A tyrosine on one helix of the target, a NIPSNAP family containing protein from Actinomadura, lay at the centre of the site, with side chains from two helices of a 79-residue minibinder gathered around it. All structures and outcomes here came from computational prediction, and none from an assay.

Target sequence: MTGVLDTVVLPEPTVEMWLRRWRGEYLPGARERGLRFERMWRCYTGPEQVTVYLLWSLQTAYDFYAMRAAAAADPSVTEFWAATDALAHDRERRVLEEVPCPAG

Starting binder: SEEEEAKIFMLLDFIVEKLGVSEEELDEILDDKDDSPLEAFLKEHEPELKSYFGKGITPENFAAIRELFPIYKNMGRNF

Predicted structure:
Amino acid sequence: MTGVLDTVVLPEPTVEMWLRRWRGEYLPGARERGLRFERMWRCYTGPEQVTVYLLWSLQTAYDFYAMRAAAAADPSVTEFWAATDALAHDRERRVLEEVPCPAG
Amino acid sequence: SEEEEAKIFMLLDFIVEKLGVSEEELDEILDDKDDSPLEAFLKEHEPELKSYFGKGITPENFAAIRELFPIYKNMGRNF
């Protein structure tokens, strides 16, 4: 299983608007491209600053690169991240390899 | 094959992200007229490649690397 972690550092007043845009403009297409949404967190990380963490998964590395190729062909993906960059202090996407966790 | 294609993309990601090689520098290394720059590059980084992949990349993969690199570049970073 391949994990994908998005980190988006936002001014606090923009967080609710960004979440609405993410849900409406990015999430449906991301699912169609094979990203399975797992979980979201948020955390205060400075004065009037909130970092949003979004965890996704895919079954294989091939699915990850197929998803990237499909995203490159969809201009709404570029538009969404450009709009995010106009609001965010920073953002990052990390690709993660699953490590089985011992019980207890 | 899909498995081989994914492995080549993972290798390219490793070279760009972990080894810090720019796409422009990689373009020069992957000149389709000559295997020597690619061979020298892989030999130079053999310890890191073996540490992360468990085995080195062989000359049999060179044509696939050259074929897939333009596709890799077109994937971009906004996905």

That tyrosine, target Y65, met binder F9, M10 and D13 from helix 1 and M75 from helix 4. Binder D13 also formed a salt bridge with target R68, while the binder's C-terminal tail reached target Y26, W81, R91 and R93. Each trial was made from the best design so far, called the baseline, and compared with it. Mutations always refer to the binder.

## Trial 1: F79S

F79, the binder's last residue, rested against target F64, M67, R68 and R93 and made backbone hydrogen bonds to Y26 and R93. The prediction was that F79S strengthened binding greatly, and this variant became the baseline.

Serine kept the backbone bond to target Y26 and the contacts with M67 and R68, gave up F64, and hydrogen-bonded to R93. A small polar residue probably suited this arginine-flanked spot better than a bulky ring.

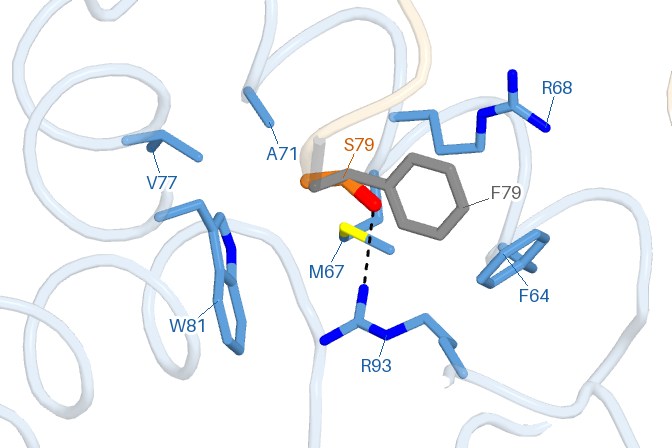
F79S beside target F64, M67, R68 and R93, with the old side chain gray, the new one orange and target residues blue. Each close-up shows one of several predicted models, with close polar atoms joined by dashes; the discussion ignores those that don't recur across predictions.

## Trial 2: F9Y

Binder F9, in helix 1, lay against target Y65. Set against the baseline, F9Y was computed to be about equivalent, and it was not kept. Tyrosine made the same contact, and its added hydroxyl found no steady partner on the target.

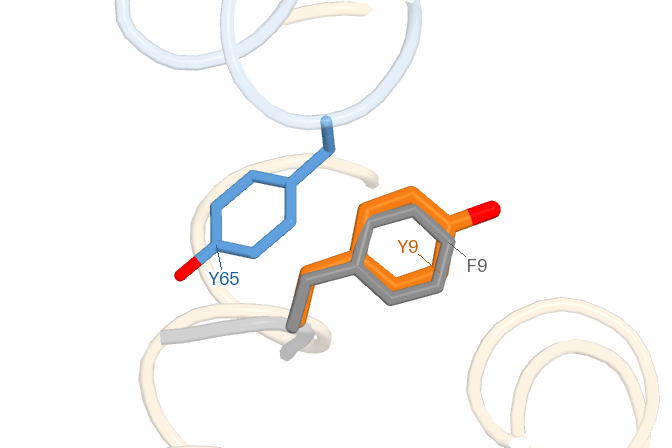
F9Y next to target Y65.

## Trial 3: F9Y/F53L

The same mutation facing target Y65 was paired with one at binder F53, a loop residue with no steady target contact. The F9Y/F53L variant was predicted to be a stronger binder than the baseline, and both mutations were carried forward alongside F79S.

Y9 still met target Y65, and L53 stayed off the interface, so the contacts did not explain the gain. Since F9Y alone had been neutral, F53L presumably contributed, either by itself or together with Y9.

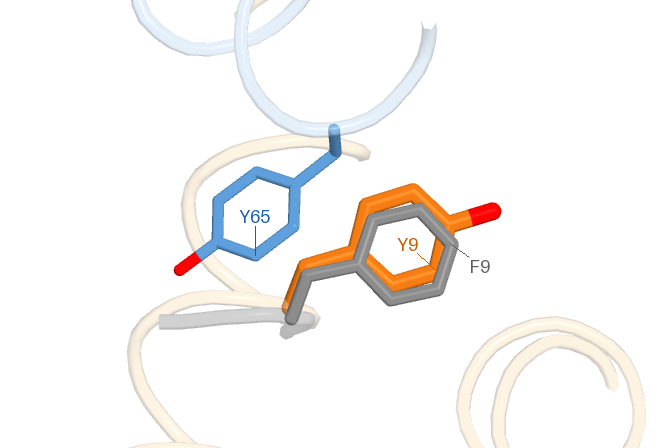
The F9Y mutation of this pair, with target Y65.

## Trial 4: M75F

Binder M75, in helix 4, nestled among target Y65, R68 and A69. Introduced into the baseline, M75F was a setback for predicted binding and was dropped.

Phenylalanine touched the same three residues, but a rigid ring may have fitted them less well than flexible methionine. Binder K18 also came close to target R94, another positive charge.

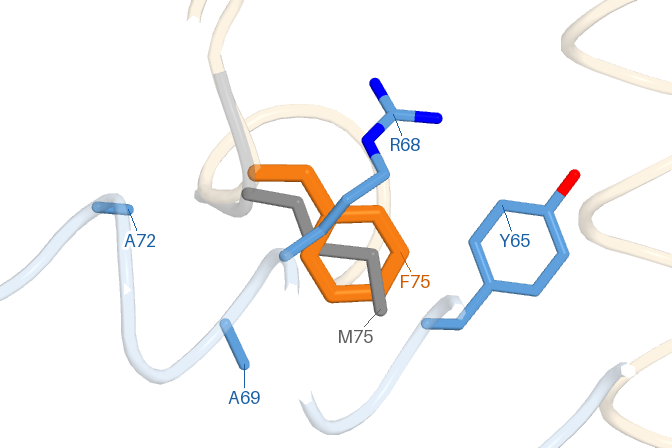
M75F among target Y65, R68, A69 and A72.

## Trial 5: K33D

Binder K33 sat in a loop without lasting contact with the target. With its charge reversed by K33D, the binder was expected to bind about as strongly, and the baseline stood.

Aspartate made no steady contact either. Binder K18 again approached target R94, this time without evident cost, which suggested that this pairing alone had not caused the loss with M75F.

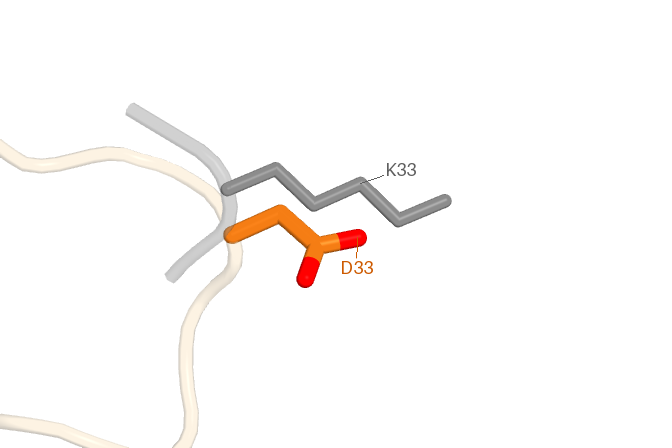
K33D, with no target residue near enough to draw.

## Trial 6: A6P/S79A

Binder A6, in helix 1, touched target A61 and Y62, while S79 hydrogen-bonded to target Y26 and R93. With A6P/S79A, the modelled complex seemed far more loosely bound, and the pair was discarded.

The binder could no longer be placed reliably on the target. Proline may have distorted helix 1, and alanine lacks serine's hydroxyl, but the trial did not separate these effects.

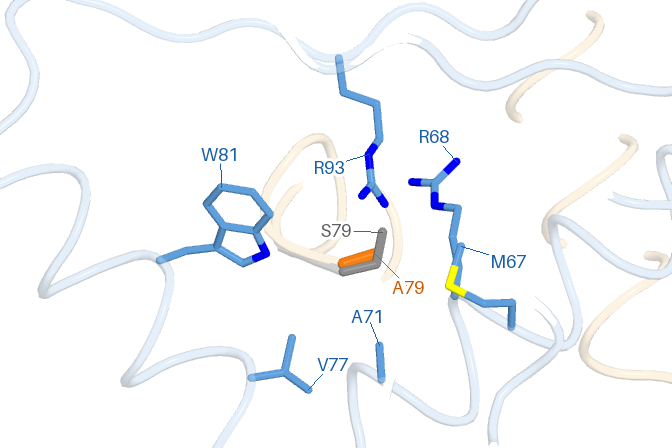
The S79A mutation near target M67, R68, W81 and R93.

## Trial 7: Y72T

Binder Y72, in helix 4, only grazed target R68. Y72T was predicted to weaken binding severely and was not adopted.

No dependable binding arrangement emerged, a loss that so light a contact did not explain. The tyrosine may instead have supported the binder's own fold, holding helix 4 and the tail in position.

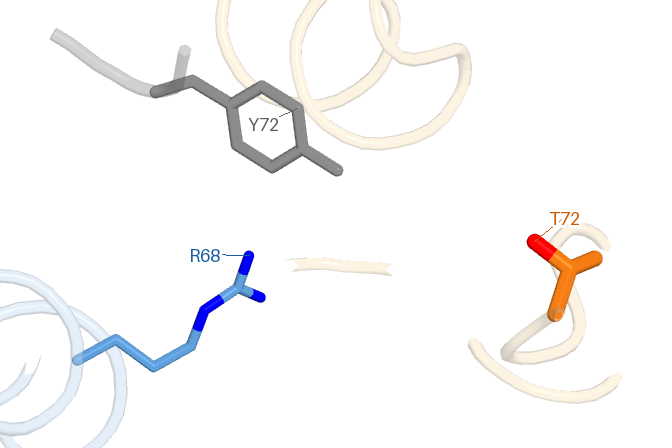
Y72T near target R68, with the variant laid onto the earlier design's pose.

## Trial 8: E44K/R77P

Binder E44, in helix 3, had no stable target contact, and R77, in the tail, brushed target R68. Against the baseline, E44K/R77P came out far worse in the prediction, and neither mutation was kept.

K44 remained off the interface and P77 still brushed R68, but the next residues suffered. Binder N78 lost its contact with target W81 and its hydrogen bond to R91, and S79 lost its bond to R93. Proline's restricted backbone plausibly redirected the tail, although a contribution from E44K could not be excluded.

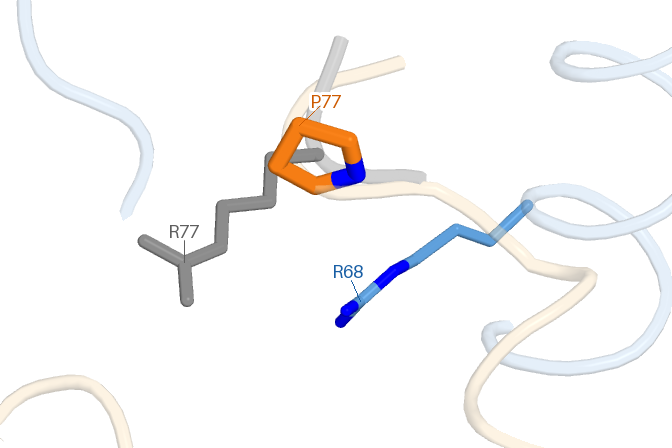
The R77P mutation beside target R68.

## Trial 9: N74D

Binder N74, in helix 4, made marginal contact with target A72. In predicted binding, the N74D variant was hardly different from the baseline, which stayed in place. Aspartate kept the same faint contact, suggesting that this edge position tolerated a negative charge on a side chain of similar size.

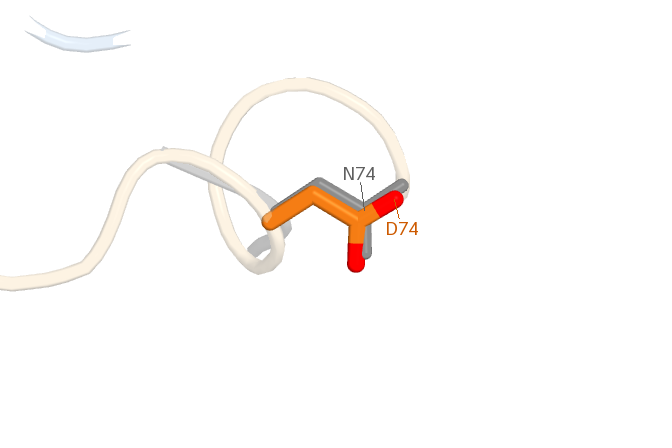
N74D, with no target residue close enough to be shown.

## Trial 10: N74F/G76A

Binder N74 skimmed target A72, and G76, in the loop after helix 4, made a backbone hydrogen bond to target R68. Together, N74F/G76A were a large setback for modelled binding and were set aside.

The binder's position became uncertain. Glycine allows backbone turns that alanine disfavors, so G76A may have disturbed the start of the tail, but the bulky F74 could also have been responsible.

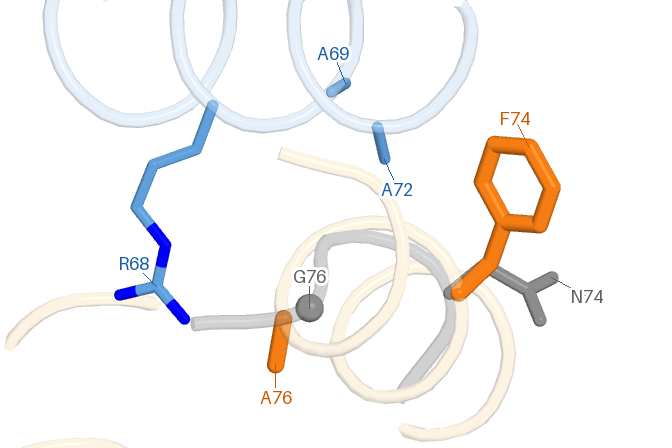
N74F/G76A superimposed on the earlier design's pose, near target R68, A69 and A72.

## Trial 11: Y72E/S79A

Binder Y72 lightly touched target R68, while S79 lay against M67 and R68 and bonded to Y26 and R93. Edited by Y72E/S79A, the binder was expected to bind far less strongly, so the baseline was retained.

The predicted placement was too uncertain to read contacts from. Replacing Y72 had already been costly once, so this result did not establish that S79A was harmful.

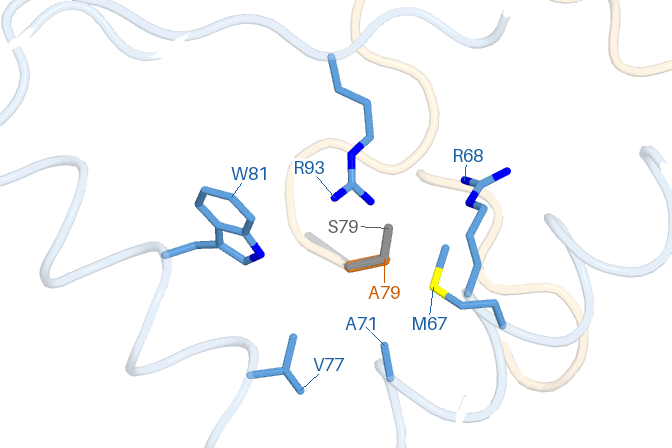
The S79A mutation of this pair, with target M67, R68, W81 and R93.

## Trial 12: E5Y/Y9F

In helix 1, binder E5 leaned on target Y62, and Y9 on target Y65. With E5Y/Y9F, the computed complex seemed more loosely bound, and the pair was not carried forward.

Both new residues kept the same partners, leaving no clear explanation in the contacts. The cost could have come from a bulkier, uncharged residue at position 5, from reverting position 9 in the presence of L53, or from both.

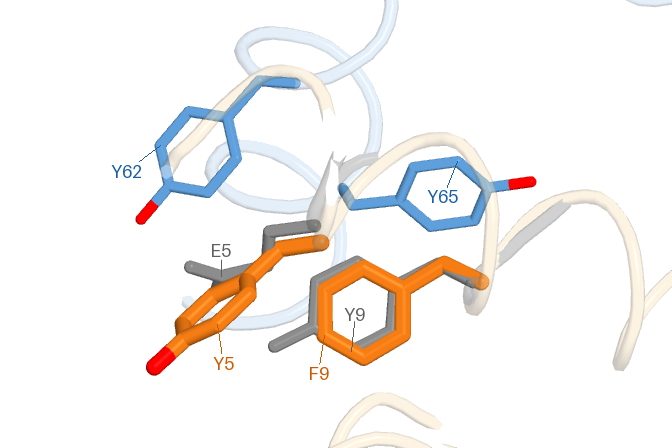
E5Y/Y9F facing target Y62 and Y65.

## Trial 13: E5Q/Y72I

Binder E5 contacted target Y62, and Y72 just reached target R68. The prediction was that E5Q/Y72I weakened binding sharply, and the baseline held.

The variant had no well-defined position on the target. The other replacements of Y72 made Y72I the likelier cause, hinting that a hydrophobic side chain was not enough there, though E5Q was never tested alone.

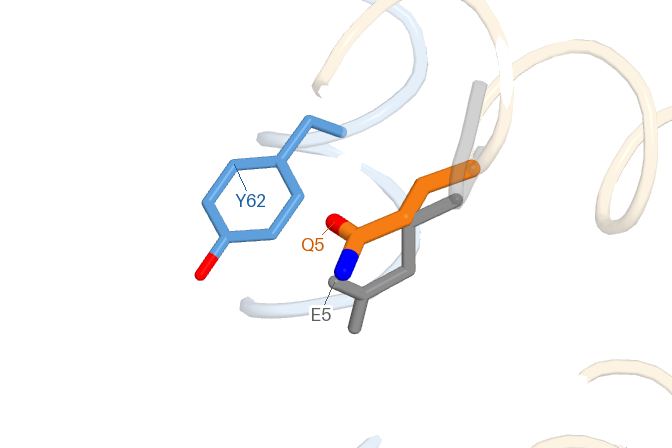
The E5Q mutation beside target Y62.

## Trial 14: E2A

Binder E2, at the start of helix 1, lay against target Y62. Compared with the baseline, E2A was computed to be worse and was dropped. Alanine still touched Y62, but it probably offered the ring less surface than the longer glutamate. A negative charge also tends to stabilize the start of a helix.

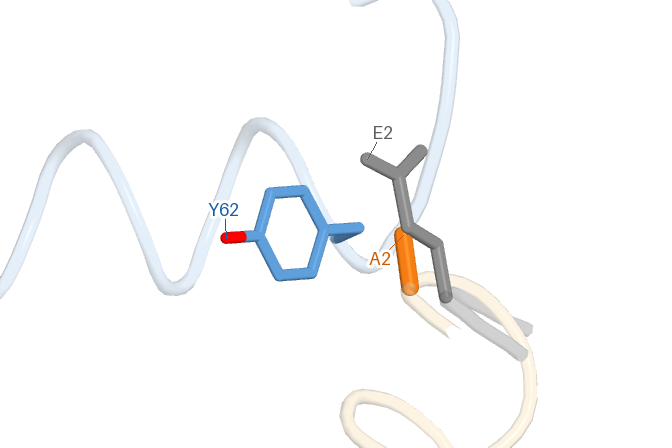
E2A next to target Y62.

## Trial 15: A6T

Binder A6 fitted against target A61 and Y62. The A6T variant was predicted to be a weaker binder than the baseline and was not kept.

Threonine retained both contacts and added target Y65, but binder E5 lost its contact with Y62. The larger, branched side chain may have nudged helix 1 out of its close fit.

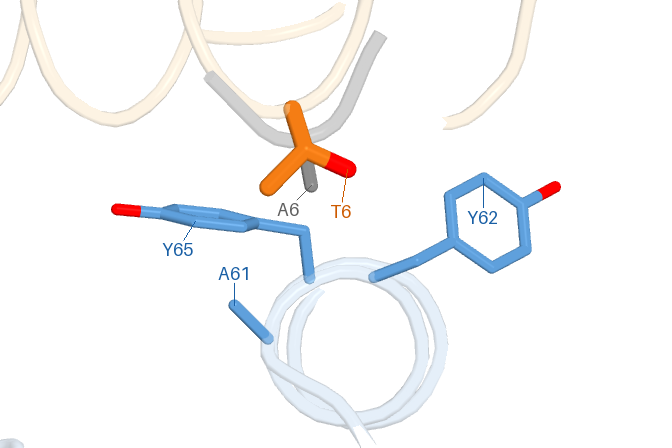
A6T among target A61, Y62 and Y65.

## Trial 16: Y72E

Binder Y72, with its glancing contact to target R68, was changed to glutamate alone. Y72E was a major setback for predicted binding, and the baseline remained.

Again the binder could not be positioned with confidence. This mutation was therefore enough to produce a large loss without S79A. Any attraction to target R68 apparently could not make up for removing the tyrosine.

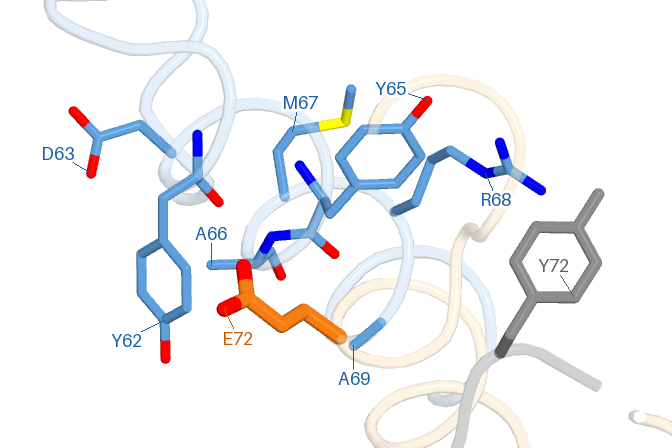
Y72E laid onto the earlier design's pose, near target Y62, Y65, R68 and A69.

## Trial 17: N74R/S79R

Binder N74 scarcely met target A72, while S79 touched M67 and R68 and hydrogen-bonded to Y26 and R93. With N74R/S79R, the modelled complex seemed less tightly bound, and the pair was rejected.

R74 remained marginal. R79 kept the backbone bond to target Y26, added one to W81, hydrogen-bonded to T78 and lay along A71, A72 and V77, leaving M67, R68 and R93. Binder N78 lost its contact with W81 and now bonded to R91 through the backbone. The long arginine seemingly pulled the tail into a less favorable arrangement, although neither mutation was isolated.

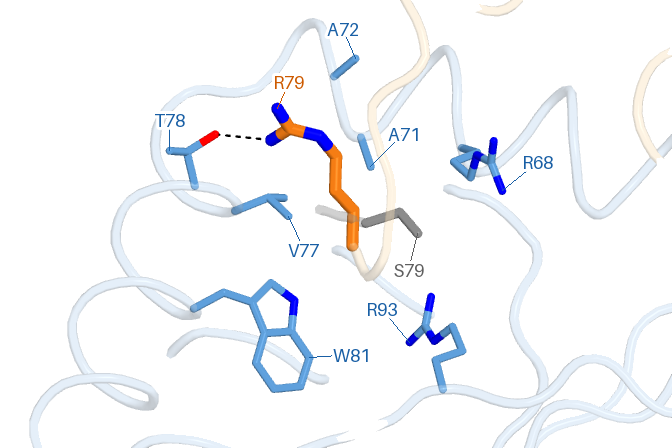
The S79R mutation among target A71, A72, V77, T78, W81 and R93.

## The resulting design

The best design was that of trial 3, carrying F9Y/F53L/F79S. It was predicted to bind far better than the starting binder, and its interface was modelled with confidence.

Final binder: SEEEEAKIYMLLDFIVEKLGVSEEELDEILDDKDDSPLEAFLKEHEPELKSYLGKGITPENFAAIRELFPIYKNMGRNS

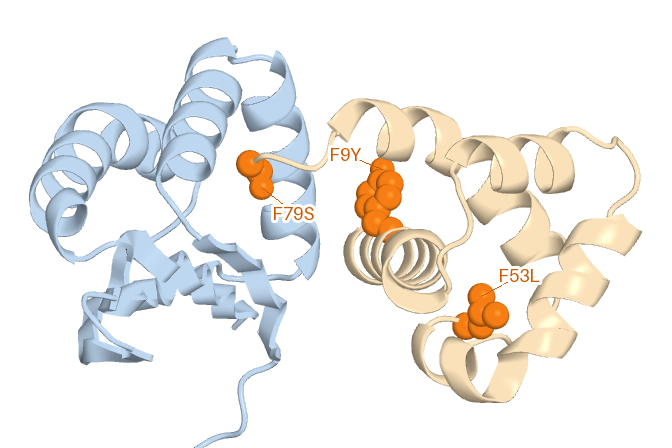
The whole final complex, with the target pale blue, the binder pale orange and side chains that differ from the start as orange spheres.

## What the target wanted from a binder

The predictions favored a helix fitted closely against target A61, Y62 and Y65. On the binder, that meant glutamate rather than alanine at position 2, E5 beside target Y62, a small alanine at 6 and an aromatic ring at 9. Flexible methionine was preferred to phenylalanine at 75. Binder M10 and D13 completed the cluster around target Y65, with D13 also pairing with R68, though neither was varied.

In the tail, the predictions favored small, polar serine at 79, bonded to target Y26 and R93, which gave the largest gain. The best design also retained binder G76 bonding to target R68, and N78 engaging W81 and R91. Two binder residues with little or no target contact appeared worth keeping: Y72, which was never replaced without a large loss, and L53 in combination with Y9.

The predictions argued against replacing Y72 and against extra bulk at binder positions 6, 75 and 79. Proline at 6 or 77 and loss of G76 also looked risky, although that evidence came only from paired mutations.